Fitting an antibody Fv to a GNAT family acetyltransferase

The surface covered by this binder combines beta strands with neighbouring helices, and presents a mixture of charged and hydrophobic side chains. It belongs to a GNAT family acetyltransferase from Lachnospiraceae, possibly a single domain of that protein. All structures here are computed, and every effect on binding is judged from those models rather than measured.

The target sequence is: MITDHNLPLNYIKKENLTGSYQGMRFMFTKEEEGLLVYIWPEPYCFEKTEDAKKTAKLFDFSEEGKLAAIDWMNEQYQARKSEWQSAVDY

The starting antibody Fv is: VH: EVQLVESGGGLVQPGGSLRLSCAASGFTIRNYQIHWVRQAPGKGLEWVAKISAREGKAYYADSVKGRFTISADTSKNTAYLQMNSLRAEDTAVYYCSRNDEYDTYGGMDYWGQGTLVTVSS VL: DIQMTQSPSSLSASVGDRVTITCRASQDVLFFLAWYQQKPGKAPKLLIYSNRVLESGVPSRFSGSRSGTDFTLTISSLQPEDFATYYCQQSKSIKSVTFGQGTKVEIK

Predicted structure:
Amino acid sequence: MITDHNLPLNYIKKENLTGSYQGMRFMFTKEEEGLLVYIWPEPYCFEKTEDAKKTAKLFDFSEEGKLAAIDWMNEQYQARKSEWQSAVDY
Amino acid sequence: EVQLVESGGGLVQPGGSLRLSCAASGFTIRNYQIHWVRQAPGKGLEWVAKISAREGKAYYADSVKGRFTISADTSKNTAYLQMNSLRAEDTAVYYCSRNDEYDTYGGMDYWGQGTLVTVSS
Amino acid sequence: DIQMTQSPSSLSASVGDRVTITCRASQDVLFFLAWYQQKPGKAPKLLIYSNRVLESGVPSRFSGSRSGTDFTLTISSLQPEDFATYYCQQSKSIKSVTFGQGTKVEIK
């Protein structure tokens, strides 16, 4: 389960923040309109992953928006678990 | 089995009002954004408005801001477009469509049949 | 607002031809672009989303590609049922969805 441990908005203001959770990769970005969060299956980095494999959702750039993003990521992990587990297996 | 059905179109005088309905079946609108897209006779598609039923946030094209209001009633699984201060240039077929609430940038995968609004004296 | 400029506005082609439709965005929209097909008297139908993902049930003769802010819909071998108007649509701006002007494809 993904938590808000060490996901500081002050860092995300300046640089993209990437990570992974059990076959699901993610990236937090700052956009003019808010906090844009991408998810995609392993094994490749964002730049090498096909656009078709990426899902993105925009949230408010705030602590409330970050918590909403984490909830969304956990929902997507559970709802699409076979996609993430299949990526780990290869 | 996914269906969107528009209703409420008709003939109305300039300055008048109409309320369009978009009744959904085969899915719950809480998991989707609902759009209204219109097409004037012989013209292209023009986006009008969208709503996230889950977040309660609505967005509008500049051409309709202040005159149109989009809303959603999740208990009736229906979205609405309240159109006030109608003008001749609002004459169009009005479609409702959906995109996945959990993918901000997904496509509009299902559309209704459209309902005709004619604004004429 | 992000403007989407489609070209050509119309074209005529024979069955079996390769058809290319171009859509140019006024700003970077990344891969957040969809293509729709609309036949006369019908609602639009989603063909492609996220630039090049085919919607379920769409024939493989349809494909999408991107070069910077230029997006291309290609029909590799035009069929009689492909007579329609095609629209691109950007969704990068959550506050203002915009469509291209449309491209009418006529069968010779």

Residues are numbered sequentially along each chain, not by an antibody convention. Each mutant is built on the best design so far, called the template, and compared with it.

Heavy-chain Y102F with light-chain V53A leaves the Fv a stronger predicted binder. The starting design has no reliably modelled binding position, whereas this mutant does. Heavy-chain Phe102, in CDR-H3, lies against the target's helical Trp72 and hydrogen bonds to it through the backbone. Light-chain Ala53, in CDR-L2, rests on target Ala52. Both nonpolar side chains suit their partners, but their contributions cannot be separated. The mutant becomes the template.

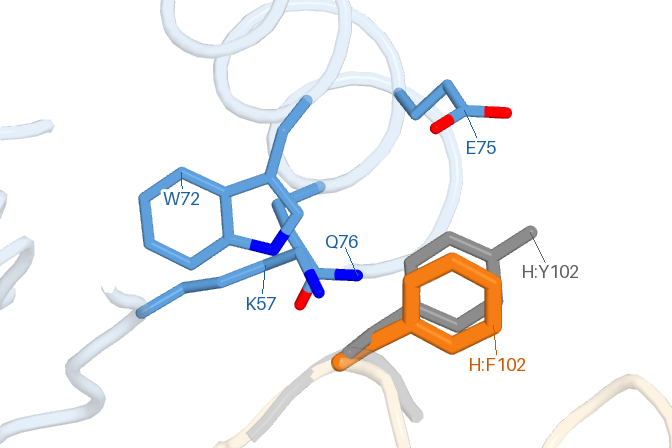
Heavy-chain Y102F near target Lys57, Trp72, Glu75 and Gln76, with the old side chain gray, the new one orange and target residues blue. Dashes in these pictures mark polar contacts in a single prediction; only those that persist from model to model count as bonds in the text.

Heavy-chain T104D and Y105A with light-chain F31I are likely, relative to the template, to be beneficial for binding. Like the threonine, heavy-chain Asp104 touches target Lys57 and hydrogen bonds to the backbone of Ala56 and Leu58; its negative charge may also suit the lysine. Heavy-chain Ala105 gives up the tyrosine's packing on target Leu36 and only grazes Ala56. In CDR-L1, light-chain Ile31 keeps the phenylalanine's contacts with target Tyr38, Asp51 and Lys54. Light-chain Phe32 leaves target Tyr38, while light-chain Ser50 gains a hydrogen bond to the target's Asp51 backbone. Reduced bulk may let the loops settle closer. All three edits are carried forward.

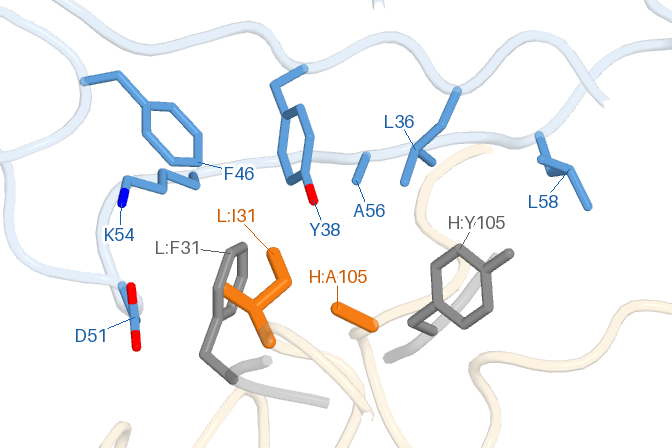
Light-chain F31I and heavy-chain Y105A among target Leu36, Tyr38, Asp51, Lys54 and Ala56.

Per the model, light-chain F32S probably leaves recognition of the target intact. The phenylalanine covers Leu36 and Ala56 on the target's strands, whereas serine makes no lasting contact, and the light-chain Ser50 hydrogen bond disappears. New contacts may compensate: heavy-chain Lys57 and Tyr59 with target Asp60, and heavy-chain Asp104 with target Leu58. The template is unchanged.

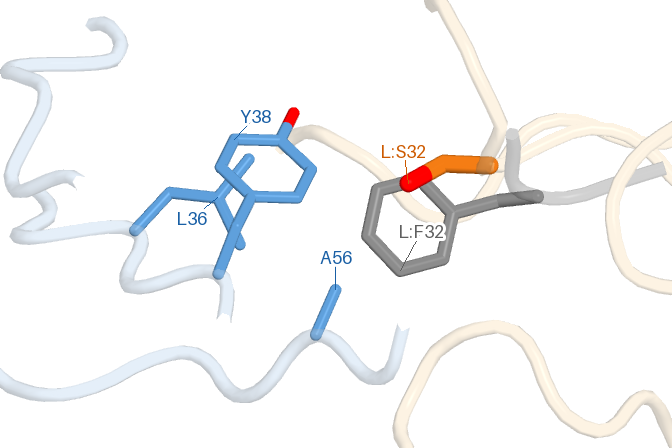
Light-chain F32S beside target Leu36, Tyr38 and Ala56.

With light-chain K92R in place, the binder is predicted to outbind the template by a wide margin. This CDR-L3 position forms a salt bridge with target Glu31 both before and after, though the lysine's packing there is lost. Elsewhere, light-chain Asn51 now packs on target Asp51, and light-chain Arg66, in the framework, forms a salt bridge with that aspartate. Arginine's longer reach and broad charged group may let the light chain engage both acidic residues at once. The edit is kept.

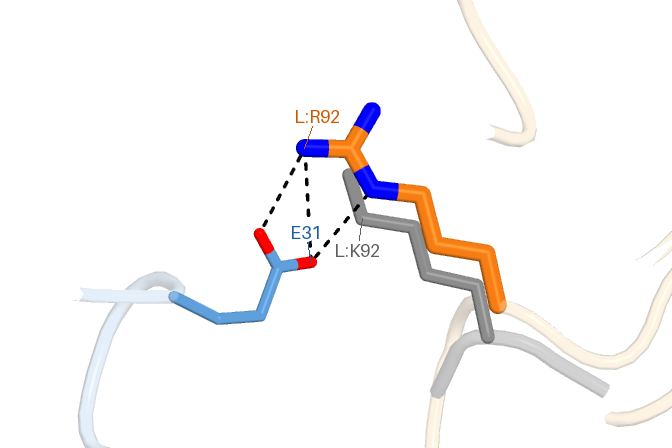
Light-chain K92R opposite target Glu31.

Heavy-chain K57M with light-chain I31L and N51L leaves the Fv a much weaker predicted binder. In CDR-H2, methionine cannot replace the lysine's salt bridge to target Asp60. Light-chain Leu31 loses contact with target Asp51, and light-chain Leu51 touches that aspartate without the asparagine's hydrogen bond. Salt bridges from heavy-chain Glu55 to target Lys57 and from light-chain Arg66 to target Asp51 also go. New ones, from heavy-chain Arg54 to target Glu75 and light-chain Arg52 to target Asp51, apparently fail to compensate for the lost polar pairings. The edits are dropped.

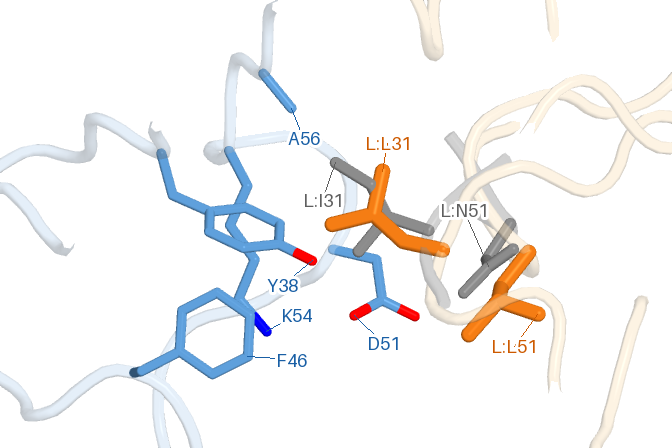
Light-chain I31L and N51L near target Tyr38, Asp51 and Lys54.

Light-chain L30I, A53V and R92K are likely to be strongly detrimental to binding. On the light chain, Ile30 packs on target Tyr38 and Phe46, where leucine only brushed Glu31, Leu36 and Tyr38, and Val53 still meets target Ala52. Lys92 lies against target Glu31 and Leu36 but forms no salt bridge, and light-chain Ser50, Asn51 and Arg66 all lose contacts with target Asp51. This agrees with the earlier preference for arginine, although the other edits may share responsibility. The template stands.

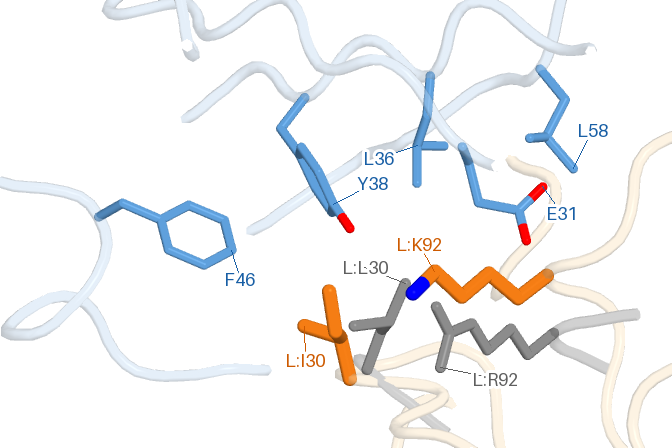
Light-chain L30I and R92K with target Glu31, Leu36, Tyr38 and Phe46.

Per the model, light-chain L30M probably impairs recognition of the target. Methionine trades the leucine's glancing contacts for packing on target Phe46, and light-chain Phe32 picks up target Tyr38. These added contacts do not explain the decline. Leucine stays.

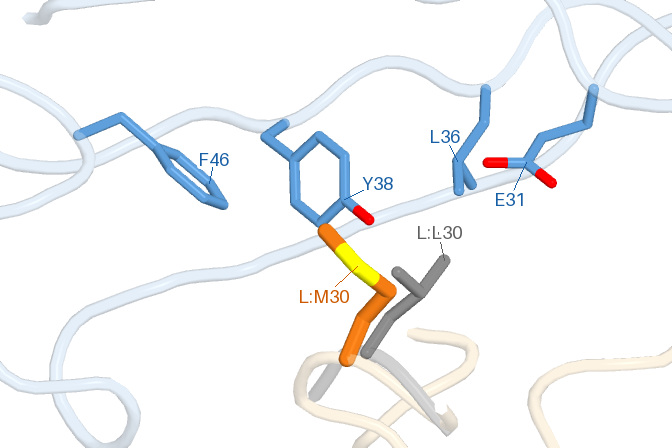
Light-chain L30M near target Glu31, Leu36, Tyr38 and Phe46.

With light-chain F32Y in place, the binder is expected to underperform the template badly. Tyrosine keeps target Ala56, which heavy-chain Asp104 now also packs against, but loses Leu36. Since serine is tolerated here, lost packing alone is an unlikely cause. More plausibly, the large ring carries its hydroxyl into a hydrophobic patch with little room for it. The edit is discarded.

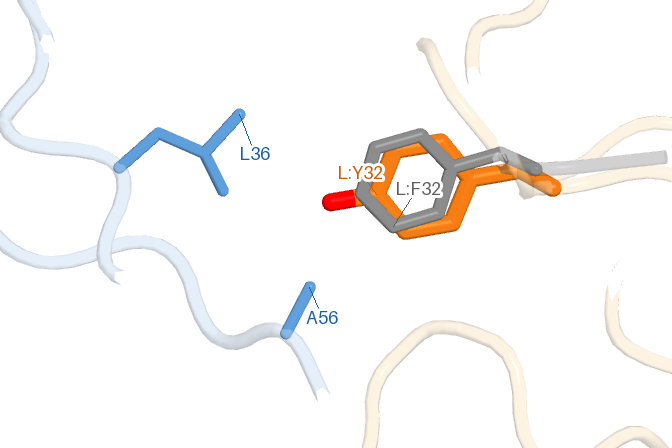
Light-chain F32Y against target Leu36 and Ala56.

Light-chain N51H with A53L leaves the Fv a far weaker predicted binder. In the template, the asparagine hydrogen bonds to target Asp51 and the alanine rests on target Ala52; the mutant cannot be placed on the target with confidence. Both replacements are larger and may crowd CDR-L2 against this helix, though neither is tested alone. Neither is kept.

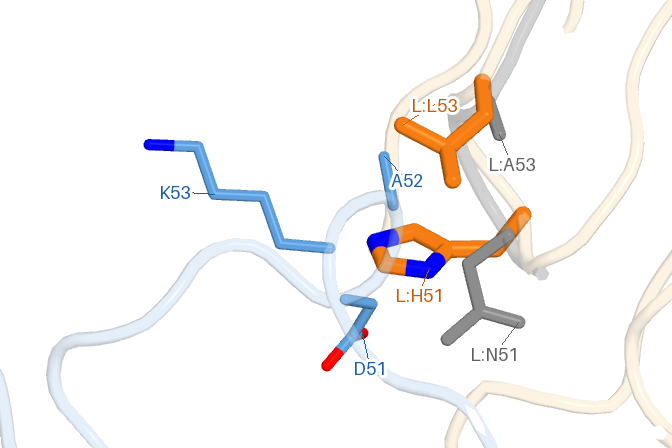
Light-chain N51H and A53L, laid onto the template's pose, beside target Asp51, Ala52 and Lys53.

Heavy-chain D103F with light-chain I31F is likely to be very detrimental to binding. Heavy-chain Asp103 normally touches target Thr55 and hydrogen bonds to the Ala56 backbone, while light-chain Ile31 sits among target Tyr38, Asp51 and Lys54. The mutant has no dependable modelled pose. An earlier template accommodates light-chain Phe31, so suspicion leans toward the ring replacing a polar group at the strand, but the pair cannot settle this. The template is retained.

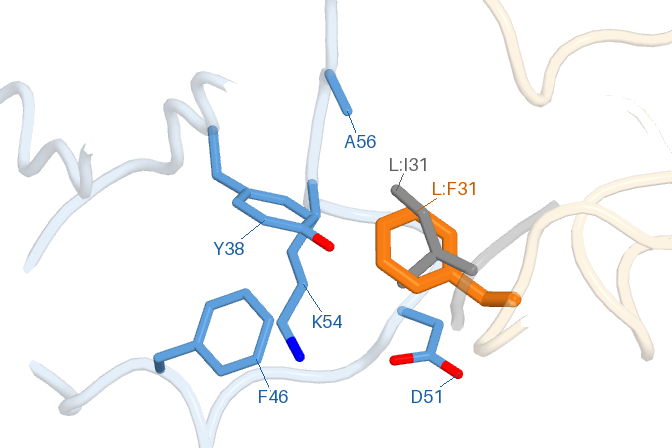
Light-chain I31F among target Tyr38, Phe46, Asp51, Lys54 and Ala56.

Per the model, heavy-chain K57V with light-chain F32V probably impairs recognition severely. The heavy-chain valine forfeits the salt bridge to target Asp60, and heavy-chain Glu55 loses its bridge to target Lys57. The light-chain valine misses target Leu36 and hardly reaches Ala56, while light-chain Ser50 and Asn51 lose contacts with target Asp51. Light-chain Leu30 and Ile94 gain packing on target aromatic residues, seemingly a poor exchange for the polar contacts. Both edits are set aside.

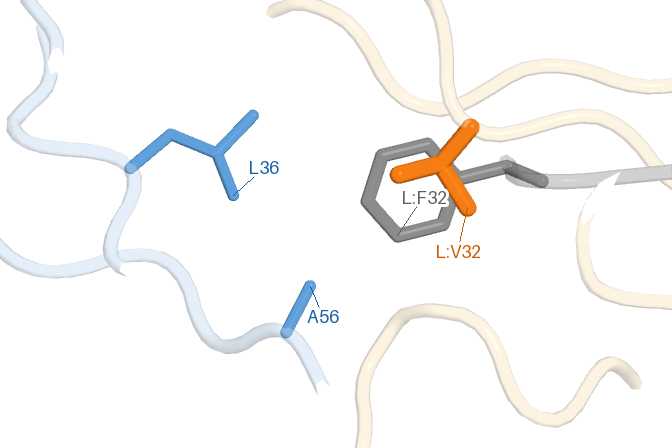
Light-chain F32V beside target Leu36 and Ala56.

With light-chain R52V in place, the binder is predicted to outbind the template. The arginine in CDR-L2 scarcely reaches target Ala52, whereas valine packs on both Asp51 and Ala52. A compact nonpolar side chain probably fits this helical surface better than a long, flexible one, even next to an acidic residue. This mutant becomes the template.

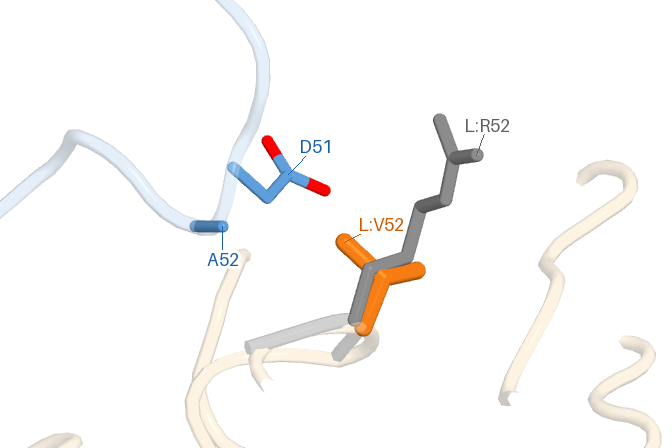
Light-chain R52V against target Asp51 and Ala52.

Light-chain N51Y leaves the Fv a much weaker predicted binder. Like asparagine, tyrosine touches and hydrogen bonds to target Asp51, but its neighbours suffer. Light-chain Ile31 leaves target Lys54, light-chain Ser50 loses its hydrogen bond, and light-chain Ala53 leaves target Ala52. The ring probably props the loops away from the surface. Asparagine stays.

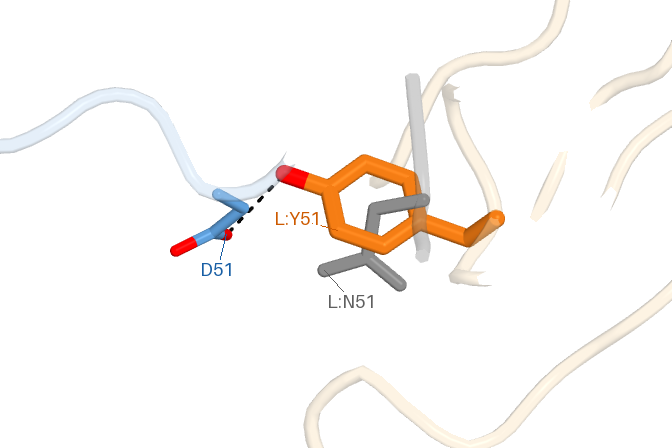
Light-chain N51Y opposite target Asp51.

Light-chain F32R is likely to be highly detrimental to binding. Arginine keeps target Leu36 but exchanges Ala56 for Leu58, and light-chain Ser50, Asn51 and Val52 lose contacts with the target's Asp51 and Ala52. Heavy-chain contacts with target Asp60 increase, as in the serine mutant, but here a bulky charged group lies among leucines, probably at considerable cost. The edit is not kept.

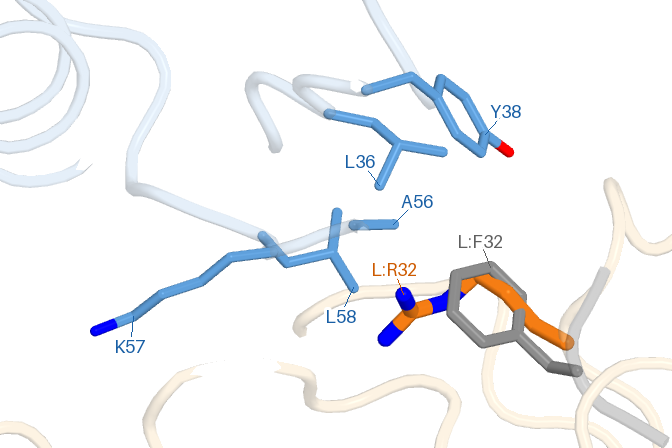
Light-chain F32R with target Leu36, Tyr38, Ala56, Lys57 and Leu58.

Per the model, light-chain I31Q with S50G probably impairs recognition greatly. Glutamine keeps the isoleucine's packing on target Tyr38 and Asp51 and adds a hydrogen bond to the aspartate, but loses Lys54. Glycine gives up the serine's hydrogen bond to the target's Asp51 backbone. Poorer nonpolar packing, a looser loop, or both may be responsible. The template stands.

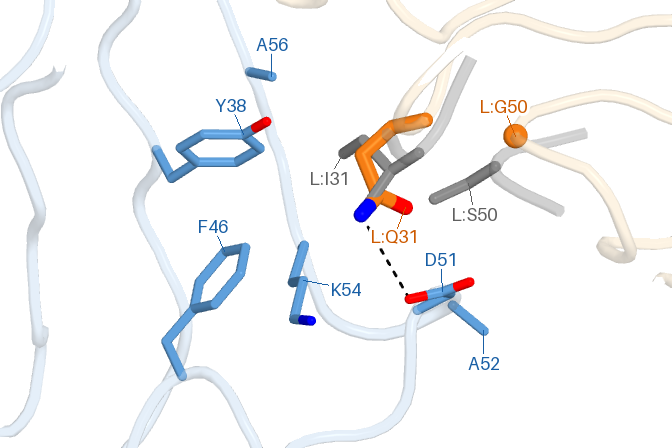
Light-chain I31Q and S50G near target Tyr38, Asp51, Ala52 and Lys54.

The best design overall carries heavy-chain Y102F, T104D and Y105A with light-chain F31I, R52V, V53A and K92R. It has a confidently modelled interface and is predicted to bind far better than the start.

Its sequence is: VH: EVQLVESGGGLVQPGGSLRLSCAASGFTIRNYQIHWVRQAPGKGLEWVAKISAREGKAYYADSVKGRFTISADTSKNTAYLQMNSLRAEDTAVYYCSRNDEFDDAGGMDYWGQGTLVTVSS VL: DIQMTQSPSSLSASVGDRVTITCRASQDVLIFLAWYQQKPGKAPKLLIYSNVALESGVPSRFSGSRSGTDFTLTISSLQPEDFATYYCQQSRSIKSVTFGQGTKVEIK

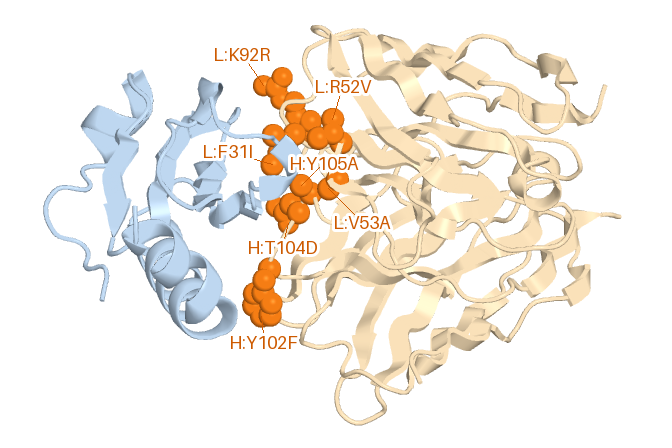
The final complex, with the target pale blue, the binder pale orange and side chains that differ from the start as orange spheres.

The predictions favor a binder whose CDR-H3 follows the target's strand from Thr55 to Leu58, with acidic residues at heavy-chain 101, 103 and 104 and phenylalanine at 102 against target Trp72. They favor complementary charges around it: heavy-chain Glu55 and Glu101 for target Lys57, heavy-chain Lys57 for target Asp60, light-chain Arg66 for target Asp51, and arginine rather than lysine at light-chain 92 for target Glu31.

At the target's Asp51 and Ala52, the models prefer compact light-chain residues, with Ser50 and Asn51 supplying hydrogen bonds and Val52 and Ala53 the packing. Nonpolar light-chain Ile31, Phe32 and Ile94 cover target Tyr38, Leu36 and Leu58, although serine is tolerated at 32. The predictions argue against a bulky residue at light-chain 51, tyrosine or arginine at light-chain 32, methionine at light-chain 30 and, less certainly, removing the charge at heavy-chain 57.